Student: The target is the ricin B-type lectin domain of mouse polypeptide N-acetylgalactosaminyltransferase 5.

Target sequence: KAPVVRASGVLINMALGKCVSIENITVTLEDCDGSSQLQQFNYTWVRLIKHGEWCVAPIPEKGSLTLYHCDNRNNRLKWLHKSASAFHPELVDHIVFENYQQLLCMEGNFSQKTLKLAACNPMELQQKWKFE

Starting minibinder sequence: GEARRRFEIRLNAANEAFFLFSELYQEGKTEAEMRRALRELFARFRGKGLDPEYEAEIWVEFNIAFEEARQ

Backbone model:
Amino acid sequence: KAPVVRASGVLINMALGKCVSIENITVTLEDCDGSSQLQQFNYTWVRLIKHGEWCVAPIPEKGSLTLYHCDNRNNRLKWLHKSASAFHPELVDHIVFENYQQLLCMEGNFSQKTLKLAACNPMELQQKWKFE
Amino acid sequence: GEARRRFEIRLNAANEAFFLFSELYQEGKTEAEMRRALRELFARFRGKGLDPEYEAEIWVEFNIAFEEARQ
Repeated sequence: KAPVVRASGVLINMALGKCVSIENITVTLEDCDGSSQLQQFNYTWVRLIKHGEWCVAPIPEKGSLTLYHCDNRNNRLKWLHKSASAFHPELVDHIVFENYQQLLCMEGNFSQKTLKLAACNPMELQQKWKFE
Repeated sequence: GEARRRFEIRLNAANEAFFLFSELYQEGKTEAEMRRALRELFARFRGKGLDPEYEAEIWVEFNIAFEEARQ
């Protein structure tokens, strides 16, 4: 049973103006295309970023992202967004992976069309994202 | 360690609470019914050691969610 969707649409990097897109078993940054099914995501109240049965997942040890089969109970698939200000008020538009001693944020890389996980930095504009 | 255990309690409480919220919302429960269920869930986690400050932060998100649902 699917959880309630909290935000949906294309996921735009606010600094770069590019959108997250499905590519095989991972995600890349591409020119935004609201009509592309490869760029449609749901952010759910169980904190998953979903495309169908696939969820954006962190690989913290590599500083990278992958797609993994969604599981509402899998804590390794959980992202803080839109509510990060309640827990981490300095990370207003960030997409945060939280473990015990580390906050990692999704960050875009304009020159290489890639996403990575990097230490969260409130001043890093390439770590700011929105759903549209 | 104890700090890690405390973090895990907070993570589990948040995940269970958001899951419960989503299920009850899809079932059409009223805000009052949902708040009662969530309070009961948090009471159980308080018994396991959930700190009140973290619970309060989770409630900020639910209060936003309830306000959005009213609109």

Tutor: Nothing here is measured; all structures and effects on binding are a model's predictions.

Student: As a first step, how would the binder mutation R4Y change the interaction?

Tutor: It is predicted to weaken it. R4, on binder helix 1, only grazes target Y100. The tyrosine cannot be placed reliably, so the contacts offer no explanation. R4 stays.

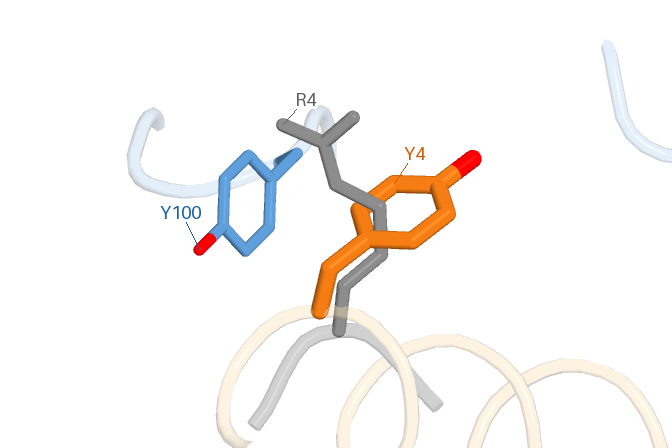
R4Y beside target Y100, with the old side chain gray, the new one orange and target residues blue. Each close-up shows one of several predicted models, with close polar atoms joined by dashes; the description keeps to bonds found in a majority of the models.

Student: Does F19I undermine what the parent sequence already does well?

Tutor: No, it builds on it, with a large predicted gain. Both side chains on helix 1 rest against target V46, N72 and R73. Binder Y25 and A69 now reach target W45, while binder A3 leaves target Y100. The smaller hydrophobic residue may let the helices settle closer. F19I joins the parent sequence.

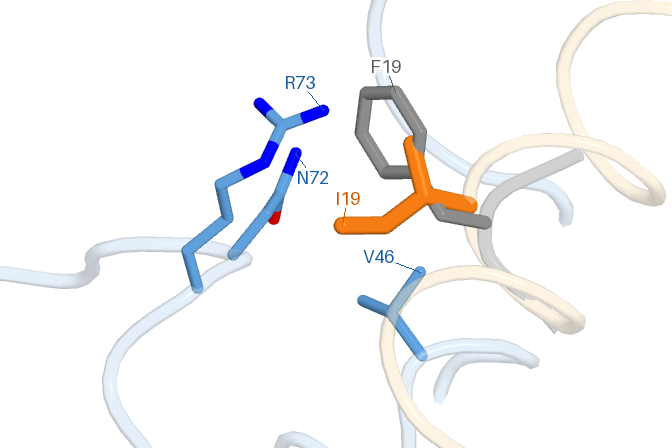
F19I with target V46, N72 and R73.

Student: In which direction does binding move with F21K?

Tutor: Sharply downward, in the model. F21 on helix 1 lies against target W45, whereas lysine only brushes W45 and target A2. Binder S22 and Q26 also lose their hydrogen bonds to the target backbone at V4 and A2. The phenyl ring probably steadies this end of the helix, and it stays.

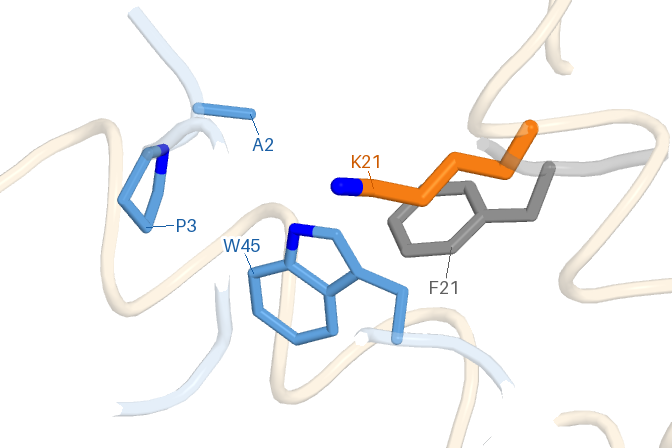
F21K with target A2, P3 and W45.

Student: Is E57K affinity-enhancing, affinity-reducing or neutral?

Tutor: It is predicted to enhance affinity. On helix 3, lysine keeps the glutamate's contact with target F87 and adds target A86, although binder R10 loses a salt bridge to target E98. Lysine's longer hydrocarbon stem may suit this nonpolar patch. E57K is carried forward.

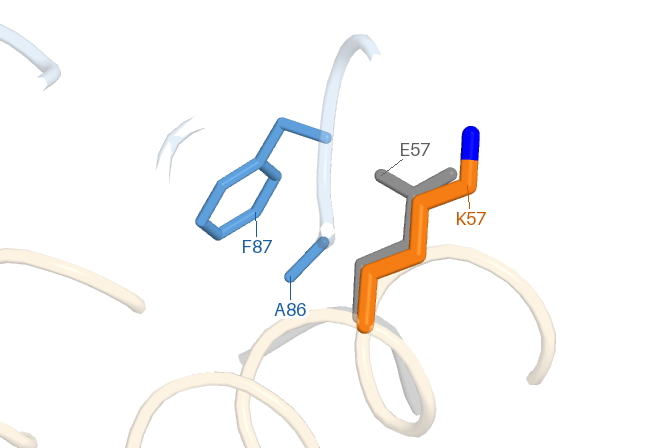
E57K with target A86 and F87.

Student: How would you characterise the effect of A65L?

Tutor: Favourable: modelled binding improves. Alanine on helix 3 touches target W45, and leucine reaches target R6 as well, plausibly filling spare room. Binder R4 gains a backbone hydrogen bond with target Y100, and binder N15 bonds to the backbone of target R73. Salt bridges from binder E61 and E68 to target R6 and K82 are lost, yet A65L is kept.

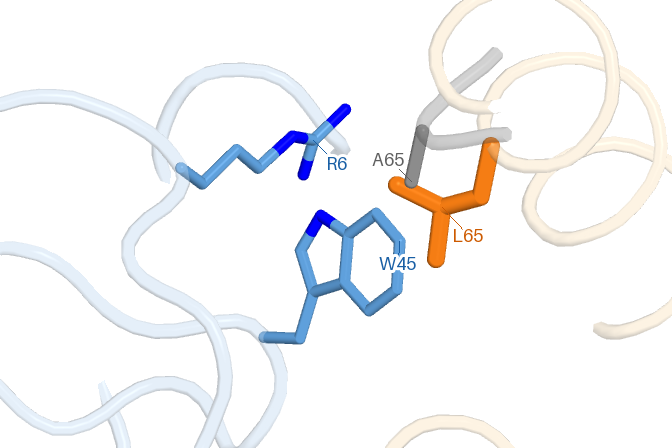
A65L with target R6 and W45.

Student: Is it true that L11V would leave binding unaffected?

Tutor: Yes, predicted binding is essentially the same. Either residue on helix 1 sits against target N75, so the shorter side chain seems sufficient. The parent sequence retains L11.

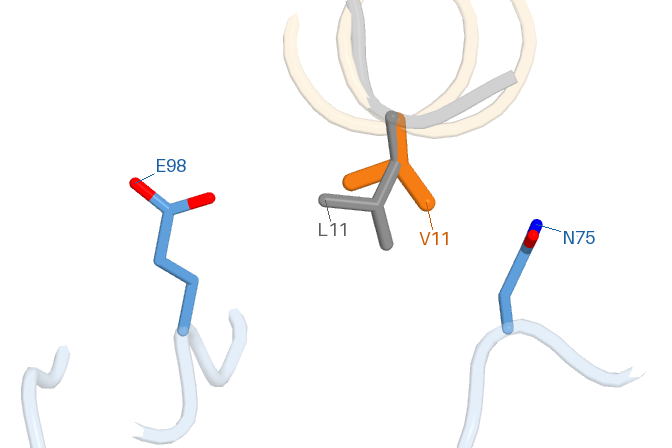
L11V with target N75 and E98.

Student: What would N15D do to the interaction?

Tutor: It is expected to weaken it greatly. N15 on helix 1 hydrogen-bonds to target N75, K78 and the backbone of R73. Aspartate trades those bonds for salt bridges with target R47 and K78. It cannot donate a hydrogen bond, and the new pairings may not repay the cost of stripping water from its charge. The mutation is dropped.

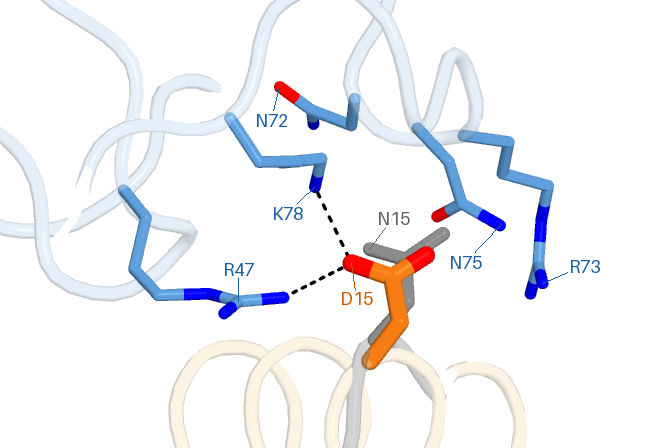
N15D with target R47, N72, R73, N75 and K78.

Student: Does L65W undercut the strengths of the parent sequence?

Tutor: Yes, computed binding falls. Tryptophan still meets target W45 but gives up leucine's contact with target R6. Nearby, binder A69 leaves W45, and binder E68 loses a salt bridge to R6 while binder E61 gains one. The ring is probably too bulky here, so leucine stays.

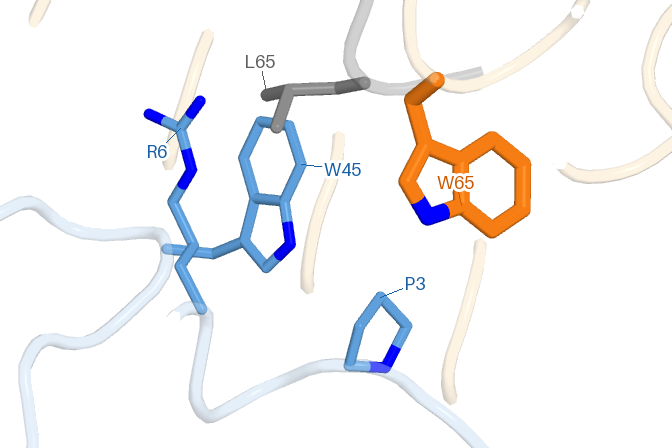
L65W with target P3, R6 and W45.

Student: Which way, if any, does Y54F shift binding?

Tutor: Downward, by prediction. Both rings on helix 3 lean on target F87, but elsewhere the hydrogen bonds from binder R4 to target Y100 and from binder N15 to target R73 disappear. The hydroxyl seems to matter, though the local contacts do not show why. Y54 remains.

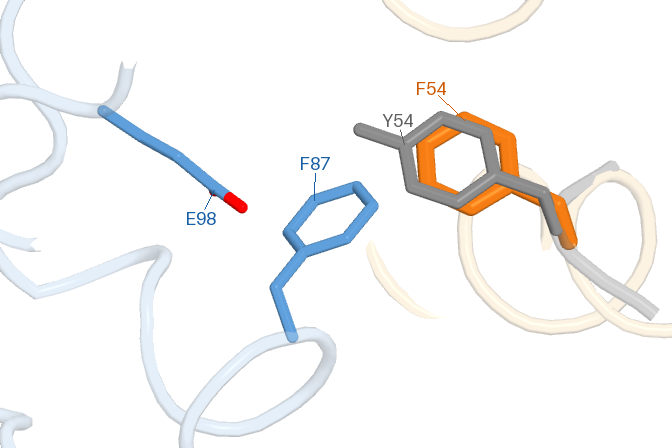
Y54F with target F87 and E98.

Student: How would you classify the effect of I58L on affinity?

Tutor: Neutral, in the model. Both isomers touch target F87 from helix 3, suggesting that the position of the branch matters little. This step leaves the parent sequence unchanged.

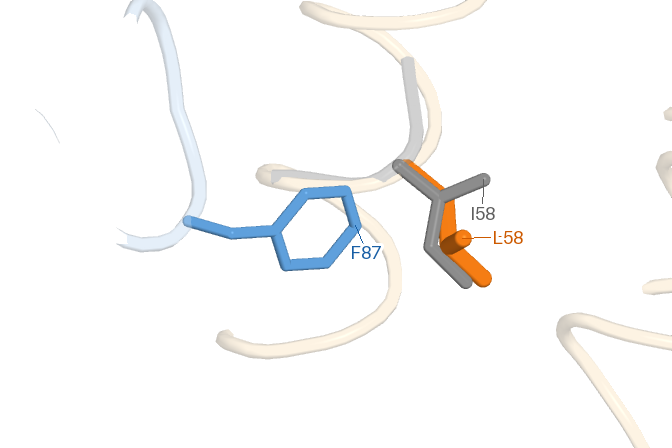
I58L with target F87.

Student: How would you describe the effect of A69W?

Tutor: Very unfavourable: predicted binding suffers badly. Alanine on helix 3 nestles against target W45, whereas tryptophan merely skims target K1 and A2. Binder Y25 also shifts from W45 to A2. There appears to be no room for a large ring, so A69 stays.

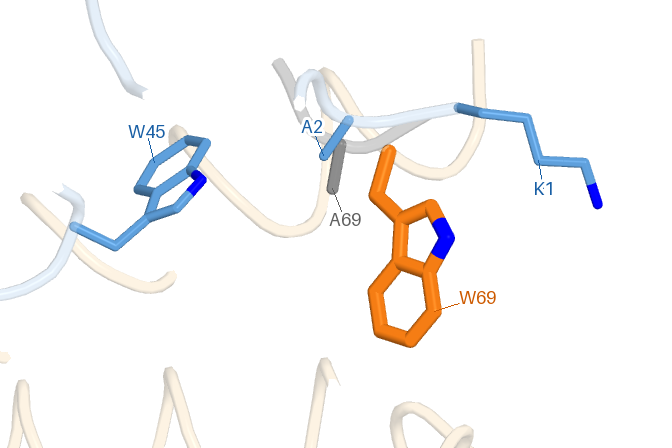
A69W with target K1, A2 and W45.

Student: Would Y54H leave binding as it is?

Tutor: Yes, the prediction hardly moves. Histidine preserves the contact with target F87. Binder R10 gains contact with F87 and a salt bridge to target E98, while binder E61 leaves target S83 and F87. Given the phenylalanine result, a ring with a polar group may be what suits this position. Tyrosine is retained.

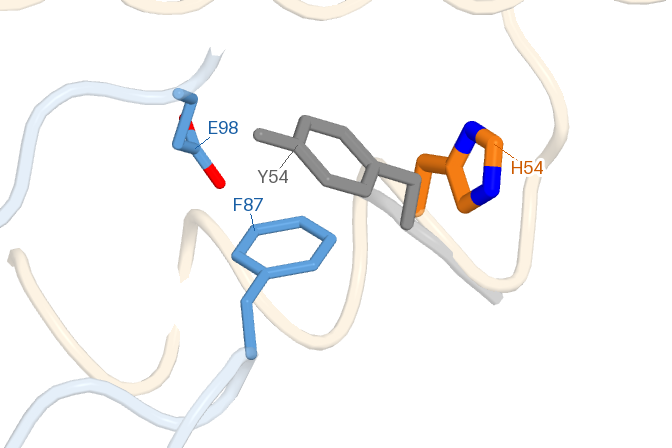
Y54H with target F87 and E98.

Student: How would F21Y alter the interaction?

Tutor: It would weaken it severely, according to the model. Phenylalanine's contact with target W45 vanishes, and tyrosine finds no lasting partner. Binder Y25 also loses W45, and binder I19 loses target N72. Perhaps the site is too snug or too nonpolar for a hydroxyl. F21 stays.

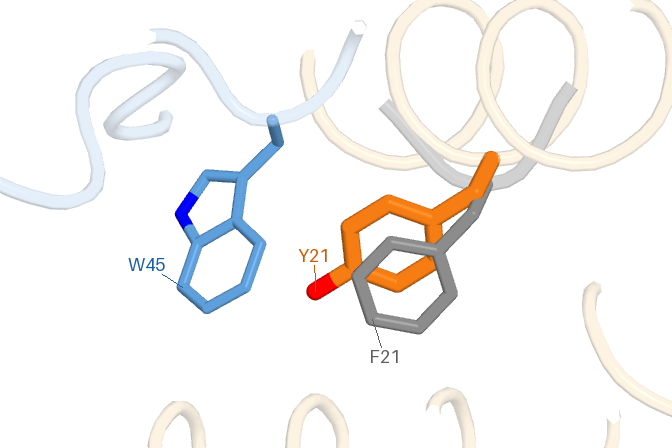
F21Y with target W45.

Student: Does N15T undermine what the parent sequence does well?

Tutor: No, it improves predicted binding. Threonine keeps the hydrogen bond to target N75 and replaces asparagine's bonds to target R73 and K78 with close packing. Binder E16 also settles against R73. Unlike aspartate, threonine is uncharged and can donate a hydrogen bond, and its methyl group may suit the long stems of those basic residues. N15T is adopted.

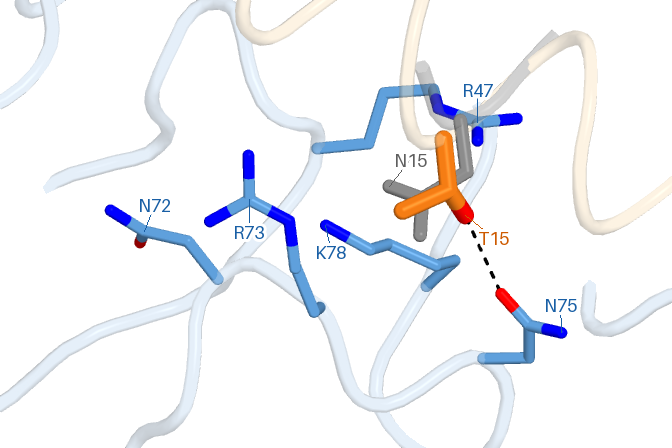
N15T with target R47, N72, R73, N75 and K78.

Student: What is the direction of any change with Y25M?

Tutor: Steeply downward, as computed. Y25 on helix 1 spans target V4 and W45, while methionine reaches only W45. Binder T15 gains a hydrogen bond to target R47 but slips away from target R73 and K78. The broad ring probably helps hold the helix in position, and it is kept.

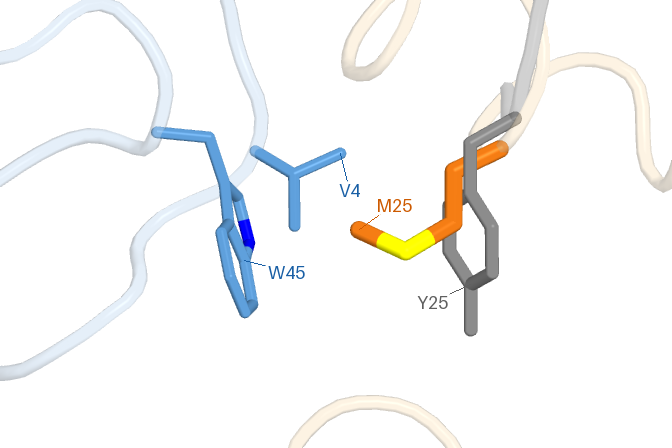
Y25M with target V4 and W45.

Student: Does R4I count as enhancing, reducing or neutral for affinity?

Tutor: Neutral, by prediction. By this step R4 lies against target Y100 and makes a backbone hydrogen bond with it. Isoleucine keeps only the packing, so neither the charge nor that bond appears essential. R4 stays.

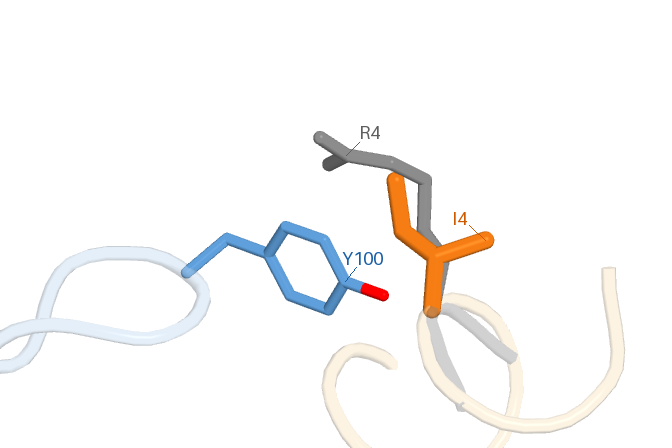
R4I with target Y100.

Student: Which design comes out best overall?

Tutor: The one carrying N15T/F19I/E57K/A65L. It is predicted to bind far better than the start, with a confidently modelled interface.

Its sequence is: GEARRRFEIRLNAATEAFILFSELYQEGKTEAEMRRALRELFARFRGKGLDPEYEAKIWVEFNILFEEARQ

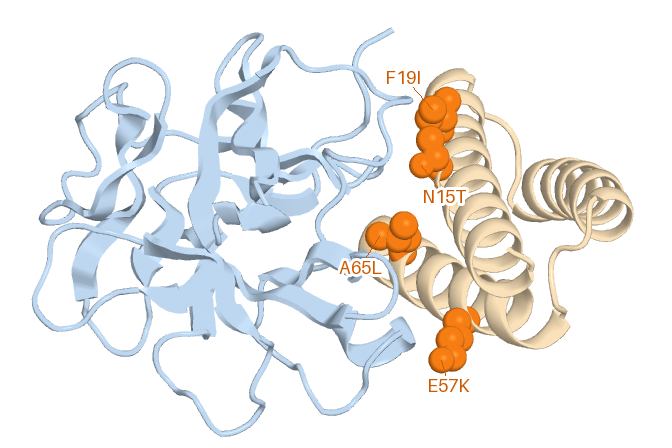
The final complex, with the target pale blue, the binder pale orange and the side chains of N15T/F19I/E57K/A65L as orange spheres.

Student: What does this target want from a binder?

Tutor: The predictions favour a closely fitted cluster around target W45: binder phenylalanine at 21, tyrosine at 25, leucine at 65 and a small alanine at 69. Beside it, binder S22 and Q26 hydrogen-bond to the target backbone.

Against the target loop holding N72, R73 and N75, they favour a compact isoleucine at binder position 19 and an uncharged hydrogen-bonding residue at 15, with threonine the best of those tried. Around target F87, they favour a polar ring at binder position 54, lysine over glutamate at 57, and isoleucine or leucine at 58.

Binder position 11 tolerates valine, and position 4 tolerates isoleucine but not tyrosine. The other choices the predictions advise against are lysine or tyrosine at 21, methionine at 25, aspartate at 15, phenylalanine at 54, and tryptophan at 65 or 69.